# A helical minibinder against a bacterial DUF218 domain-containing protein

The starting design is a 65-residue minibinder that rests its second and third helices against a largely helical surface of a bacterial DUF218 domain-containing protein. All structures and binding effects described here are computed, and none is measured.

Target sequence: MDDSLKPIPMTDEEITRLLFLREEPTFADLAIVFGSTLEDELVRRTRRGIQLYHDKLVPKLLVTGGDINARGLPEAKRMEEIALSLRVPEKDLFVEEQSCTTFENARFSKAVIEKSGLLDQLVTVILVSSEWHMRRVLLTMKKIFPERLKFICCPPLGGCTSEAWTQSAPCRQRVLEELTLFQTFRETGAL

Starting sequence: MSRSSLSSLSFLERVEARFSRSVRAFRRRLARSFGAFSPSDSRSLKRRYDLLFASAFREVKEEEQ

Predicted complex (target, then binder):
Amino acid sequence: MDDSLKPIPMTDEEITRLLFLREEPTFADLAIVFGSTLEDELVRRTRRGIQLYHDKLVPKLLVTGGDINARGLPEAKRMEEIALSLRVPEKDLFVEEQSCTTFENARFSKAVIEKSGLLDQLVTVILVSSEWHMRRVLLTMKKIFPERLKFICCPPLGGCTSEAWTQSAPCRQRVLEELTLFQTFRETGAL
Amino acid sequence: MSRSSLSSLSFLERVEARFSRSVRAFRRRLARSFGAFSPSDSRSLKRRYDLLFASAFREVKEEEQ
């Protein structure tokens, strides 16, 4: 197809290939769960991380996010509430509640991990966010964490998935928001 | 403002935070109006996000001077 005669915006398939990542989970040293100010997203992401923990794929969880949700709590405090209520012991749960951006999620989570003495022991880390957010999360984590670490992207299996997002106006809103940020950060070299 | 400052991680973090707040406010207004965008409005919606982003970028740039 000769696109030079008809400039068009990115297709839904192109957007999906650009933003969405999903990999099979494997054993890892830690899962990091990224917050959301939208309750349904936050719960899906948190339950995914908790499932990985209870399935014995990771021995520890870190929940990260500091934006205030509709309940008046930082994202990570809400995620902590859920994890404790679903029997993740406090000793296996790290909380980063000051971050307001994906870059801050990564930087402040690294600081929490360093302070706990865990960073030098990490080899493989599972990343948990919505599937459409995962490419930016991955690239951000690679930029900020030591190069030796390996990341596995394990989003929730429901919600605004690669198979479903185009059929839902709320999902299209979330994906187009992300596309706007992602395109700019790639163009500026930030990612 | 220098080019290194515009591409610095702290600058881009503030832009992201400002844009995210603007997007959340916009989503709340859409929810209250009960007028959801149709799939045919995706180009219009993307242009709106581009405008919100440009505004956030400009505001952070001005604050850093």

Target residues are labelled as such, and all others belong to the binder. From helix 2, L12 and F19 lie against target F185 and L181 respectively, while E13, E16, R24 and R27 form salt bridges with target R107, R136, D67 and E177. From helix 3, L45, K46, Y49 and F53 follow the target helix between Q173 and T184. Each mutant is built from and compared with the working design, the best one so far.

## 1. Positions 5, 13 and 45

This mutant combines S to R at position 5, E to G at 13 and L to I at 45. S5 has no stable contact, E13 touches target F103 and pairs with target R107, and L45 meets target Q173 and L176.

The mutant is predicted to underperform the working design by a wide margin, and no reliable binding mode emerges. Glycine cannot form the salt bridge and tends to loosen helices, making position 13 a plausible cause.

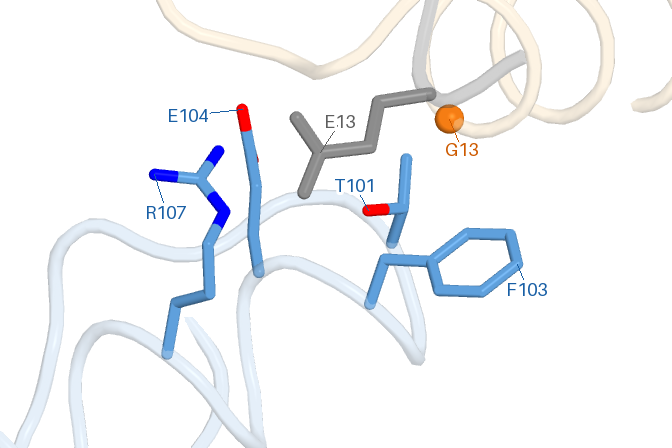
E to G at 13, overlaid on the earlier pose near target F103, E104 and R107, with the old side chain gray, the new one orange and target residues blue. In every panel, a dashed line is a polar contact in that particular model; the text follows the consensus of the predictions, so the two can differ.

## 2. Positions 17, 45 and 46

The mutations are A to V at position 17, L to I at 45 and K to R at 46. A17 grazes target T101, L45 meets target Q173 and L176, and K46 lies against target L179 and T180 while hydrogen-bonding to target Q183.

For this variant, predicted binding strength grows, and it becomes the working design. V17 brushes target C100 and T101, I45 rests on target L176, and R46 keeps the hydrogen bond. E13 gains a hydrogen bond to target T101, although E16 and Y49 each lose one. These conservative changes may improve the fit, but their contributions cannot be separated.

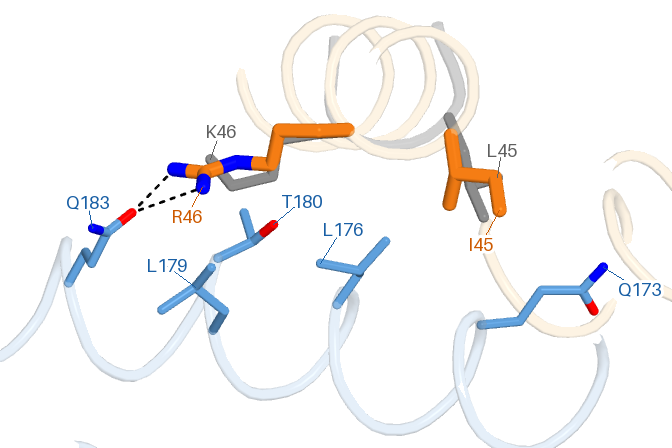
K to R at 46 and L to I at 45, with target Q173, L176, L179, T180 and Q183.

## 3. Positions 23, 40 and 53

Here the changes are V to A at position 23, S to L at 40 and F to M at 53. V23 contacts target E177, S40 contacts target A169, and F53 covers target T180, L181 and T184.

With these mutations, binding is likely to be much poorer, and the binder cannot be placed with confidence. Flexible methionine may cover the patch less well than a flat ring, though the bulkier residue at 40 could also contribute.

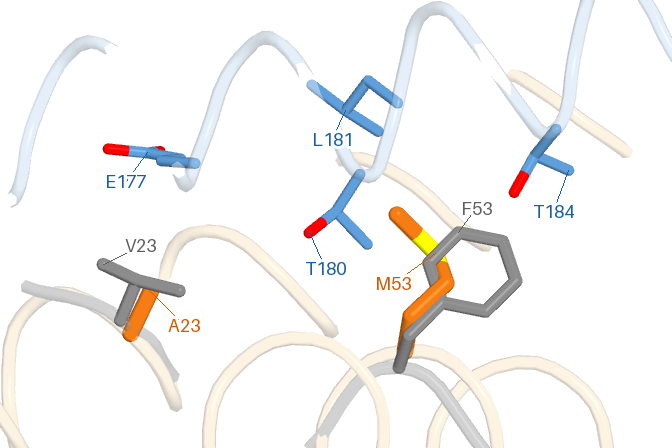
F to M at 53 and V to A at 23, overlaid on the earlier pose with target E177, T180, L181 and T184.

## 4. Positions 2, 16, 38 and 49

This mutant carries S to R at position 2, E to M at 16, S to Q at 38 and Y to K at 49. S2 is free, and S38 skims target A169 and Q173. E16 pairs with target R136 beside target T101, L181 and F185. Y49 lies on target L176 and E177 and hydrogen-bonds to the backbone of target Q173.

The variant is dropped, as its predicted binding is far weaker. The binder sits differently, with M16 against target F103, F185 and A190, and R2, Q38 and K49 unengaged. Losing both a salt bridge and a hydrophobic contact probably dislodges it.

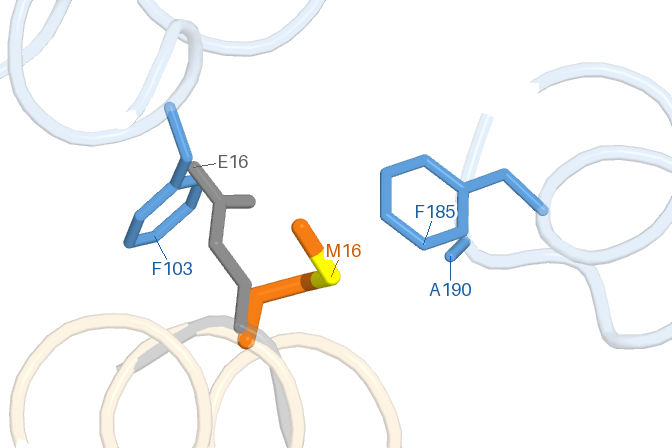
E to M at 16 with target F103, F185 and A190, the earlier binder overlaid on the new pose.

## 5. Positions 12, 39 and 64

The mutations are L to I at position 12, P to A at 39 and E to D at 64. Only L12 has a stable contact, with target F185.

Introducing them sharply lowers predicted affinity and leaves no dependable pose. Isoleucine branches closer to the backbone and may fit poorly here, but the contacts do not account for so large an effect.

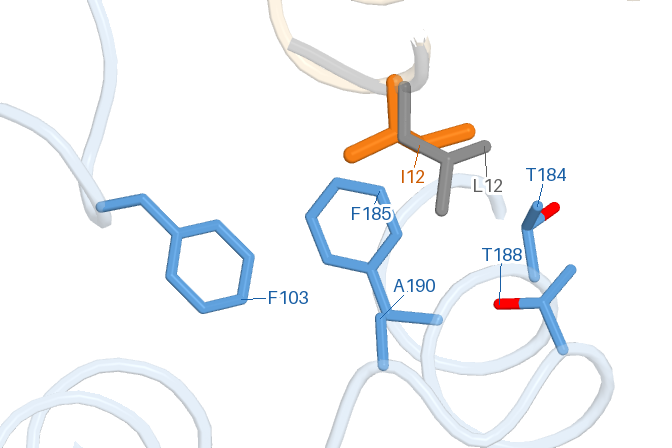
L to I at 12, overlaid on the earlier pose with target F103, T184, F185, T188 and A190.

## 6. Positions 9, 39 and 45

This mutant combines L to M at position 9, P to A at 39 and I to K at 45. L9 touches target E104, P39 is away from the interface, and I45 rests on target L176.

In the prediction, it falls far short of the working design. The binder shifts, M9 stays with target E104, and K45 trades target L176 for Q173. R24 loses its salt bridge and R46 its hydrogen bond. A charge probably suits this leucine contact poorly. Replacing P39, shared with mutant 5, could also matter.

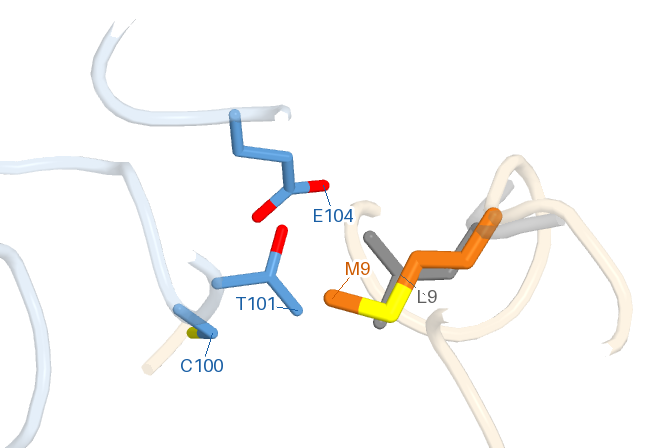
L to M at 9, with target C100, T101 and E104.

## 7. Positions 1, 5, 24 and 46

The changes are M to I at position 1, S to R at 5, R to K at 24 and R to Y at 46. M1 and S5 lack stable contacts. R24 touches target T37 and pairs with target D67, and R46 contacts target L179 and Q183.

Predicted binding strength persists at about the same level, so the working design stands. I1 reaches target C100, and Y46 adds contacts with target I8, P9 and L176. R5 pairs with target E104, lies against target F108 and hydrogen-bonds to the backbone of target Q98. K24 loses the salt bridge, so gains and losses may cancel.

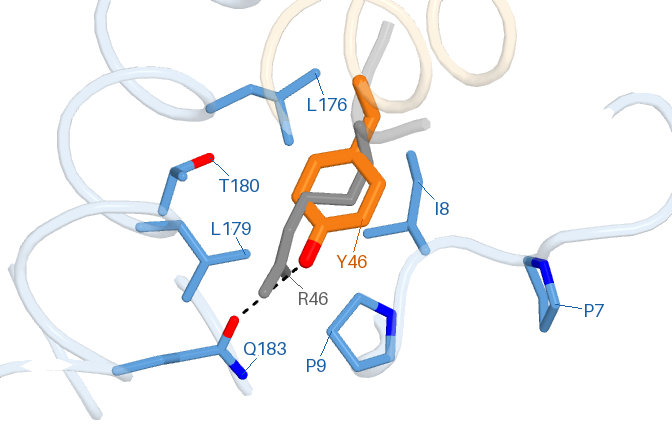
R to Y at 46, with target I8, P9, L176, L179 and Q183.

## 8. Positions 13, 23 and 24

This mutant carries E to H at position 13, V to N at 23 and R to N at 24. E13 engages target T101, F103 and R107, V23 touches target E177, and R24 engages target T37 and D67.

Binding is expected to be much poorer, with no trustworthy placement. Two salt-bridging residues are removed at once. Since mutant 7 tolerates losing the bridge at 24, the one at 13 is the likelier requirement.

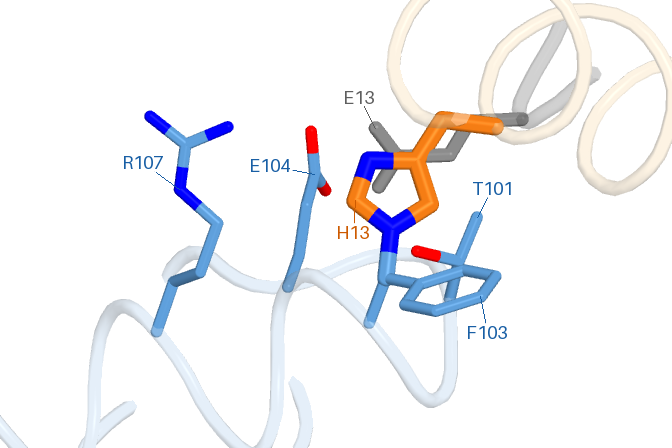
E to H at 13, with target T101, F103, E104 and R107.

## 9. Positions 12, 13, 16 and 46

The mutations are L to E at position 12, E to P at 13, E to Y at 16 and R to H at 46. The original residues contact target F185, R107, R136 and Q183, respectively.

This variant is discarded, with far weaker computed binding and no convincing pose. Likely reasons abound: both glutamates that pair with target arginines vanish, a charge replaces a hydrophobic contact, and proline interrupts helical hydrogen bonding.

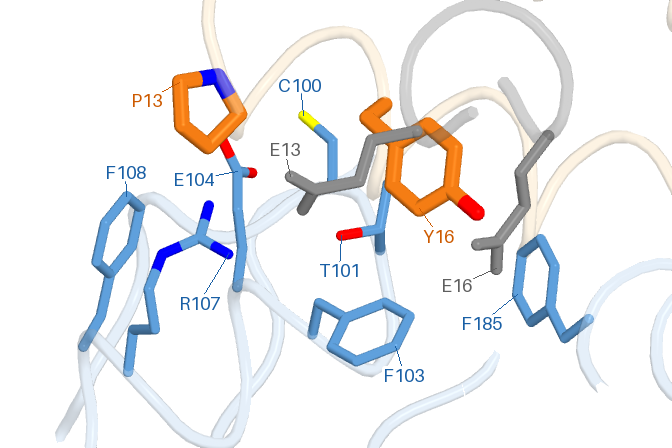
E to Y at 16 and E to P at 13, overlaid on the earlier pose with target T101, F103, R107 and F185.

## 10. Positions 5, 20, 23 and 49

Here the changes are S to R at position 5, S to N at 20, V to A at 23 and Y to L at 49. S5 is free, S20 grazes target E177 and L181, V23 touches target E177, and Y49 engages target Q173, L176 and E177.

Introducing these mutations raises predicted affinity, and all four enter the working design. R5 again reaches target Q98, E104 and F108, while N20 only brushes target L181. A23 and L49 keep their predecessors' packing, and R27 settles against target E177, perhaps helped by its smaller neighbours. The tyrosine hydrogen bond and the R24 salt bridge disappear, so neither seems essential. The gain cannot be assigned to one mutation.

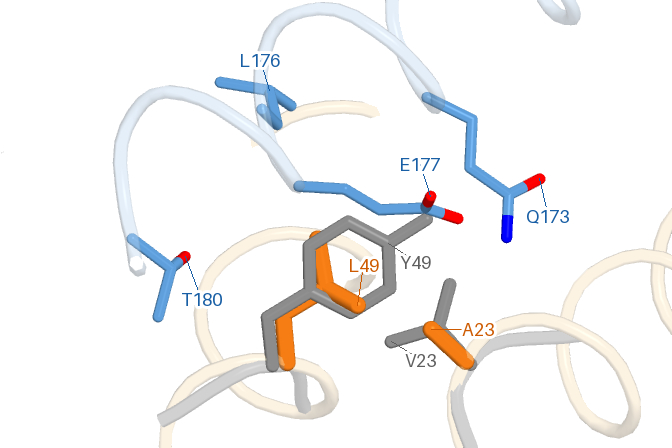
Y to L at 49 and V to A at 23, with target Q173, L176, E177 and T180.

## 11. Positions 30, 43 and 61

This mutant combines L to A at position 30, R to S at 43 and K to R at 61. L30 skims target Q173, and the others make no stable contact.

It is predicted to perform like the working design and is not adopted. None of the new residues engages the target, consistent with peripheral positions.

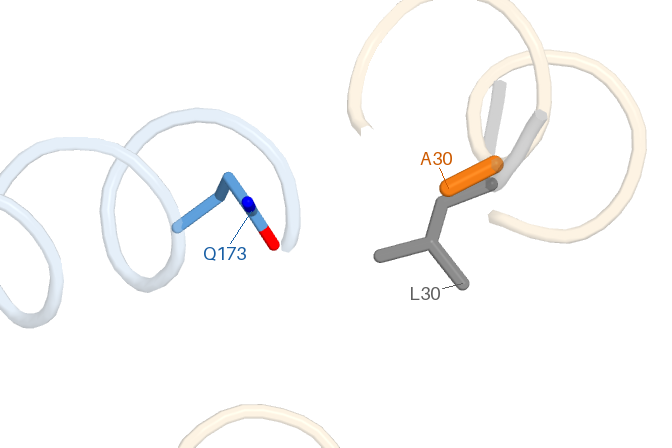
L to A at 30, with target Q173.

## 12. Positions 12, 17 and 50

The mutations are L to F at position 12, V to L at 17 and D to F at 50. L12 lies on target F185 and T188, V17 brushes target C100 and T101, and D50 grazes target T180.

For this variant, computed binding strength shrinks. F12 adds target A190, L17 presses closer to target C100 and T101, and F50 reaches target L5 and P7. R24 regains its salt bridge, but R27 no longer lies against target E177. The extra bulk may disturb the fit despite adding contacts.

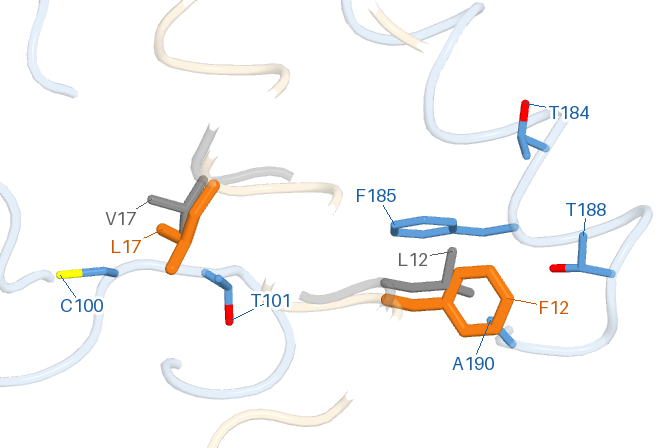
L to F at 12 and V to L at 17, with target C100, T101, F185, T188 and A190.

## 13. Positions 9, 17, 50 and 53

This mutant carries L to F at position 9, V to I at 17, D to K at 50 and F to Y at 53. L9 touches target E104, V17 and D50 make only glancing contacts, and F53 covers target T180, L181 and T184.

With these changes, binding is likely to be far poorer. F9 loses contact, and R27 again loses its packing on target E177. I17 moves against target C100 and T101, while K50 and Y53 keep the old partners. An added hydroxyl may be unwelcome at 53, but the contacts leave the size of the decline unexplained.

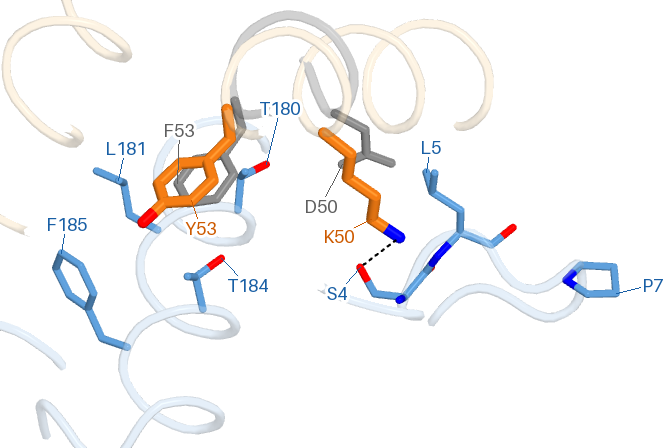
F to Y at 53 and D to K at 50, with target T180, L181, T184 and F185.

## 14. Positions 13, 37, 45 and 49

The changes are E to Q at position 13, F to Y at 37, I to V at 45 and L to F at 49. E13 engages target T101, F103 and R107, F37 lies on target A169 and R172, and both I45 and L49 contact target L176.

The variant is set aside, as it is modelled to bind less well. Q13 keeps only target F103, Y37 keeps only target R172, and V45 no longer reaches target L176. F49 adds target Q173. Glutamine resembles glutamate in shape, so its lost contacts suggest that the charge matters.

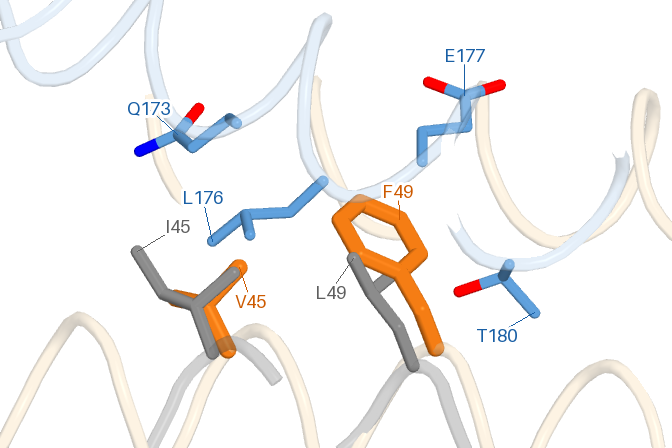
L to F at 49 and I to V at 45, with target Q173, L176, E177 and T180.

## 15. Positions 26, 27 and 46

This mutant combines F to Y at position 26, R to K at 27 and R to F at 46. F26 skims target Q173, and R46 now only grazes target L176 and L179. R27 lies along target Q173 and R174 and pairs with target E177.

Introducing these mutations lowers predicted affinity. Y26 remains marginal and F46 meets target L176. K27 loses the salt bridge yet stays near positively charged target R174, probably leaving the repulsion uncompensated.

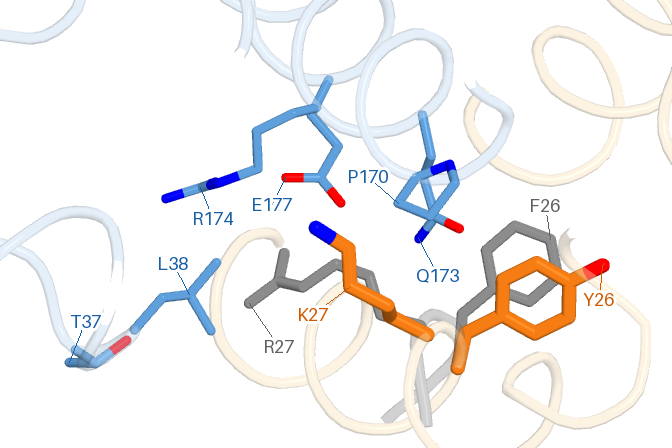
R to K at 27 and F to Y at 26, with target Q173, R174 and E177.

## 16. Positions 20, 30 and 49

The mutations are N to M at position 20, L to S at 30 and L to P at 49. N20 brushes target L181, L30 skims target Q173, and L49 rests on target L176 and E177.

The mutant is predicted to underperform the working design. M20 makes only light contacts and S30 none. P49 keeps both partners, but S42 loses its hydrogen bond to target R172 and I45 leaves target L176, suggesting that proline distorts helix 3.

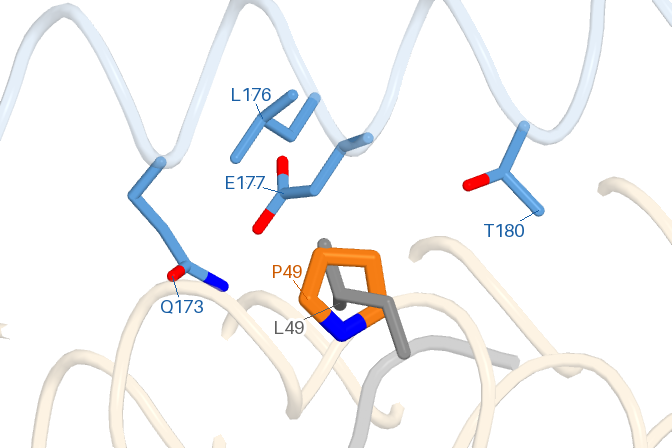
L to P at 49, with target Q173, L176, E177 and T180.

## The resulting design

The best design is mutant 10, which also carries the three mutations of mutant 2. It is predicted to bind far better than the starting design, with a confidently modelled interface.

Final sequence: MSRSRLSSLSFLERVEVRFNRSARAFRRRLARSFGAFSPSDSRSIRRRLDLLFASAFREVKEEEQ

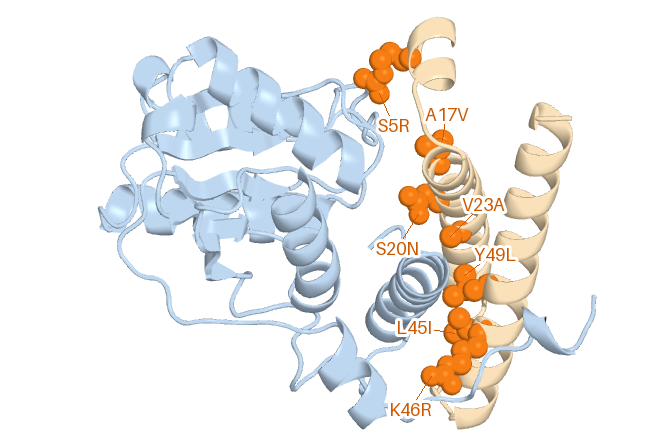
The whole final complex, with the target pale blue, the binder pale orange and side chains that differ from the start as orange spheres.

## What the predictions favor

Because mutations come in groups, these preferences are inferences. The predictions favor glutamate at binder positions 13 and 16, facing target R107 and R136, and arginine at 27, facing target E177. Arginine at 5 adds contacts around target E104 and F108, but appears in losing and neutral mutants too. The salt bridge from 24 to target D67 seems dispensable.

The favored hydrophobic contacts are L12 on target F185, I45 and L49 on target L176, and F53 on target T180, L181 and T184. The unvaried F19 also covers target L181, and small A23 suffices beside target E177. Positions 30, 43 and 61 appear tolerant.

The predictions argue against removing the acids at 13 and 16, placing charges at 12, 45 or 49, putting proline within the contacting helices, and adding bulk at 12, 17 and 50 merely to touch more of the target.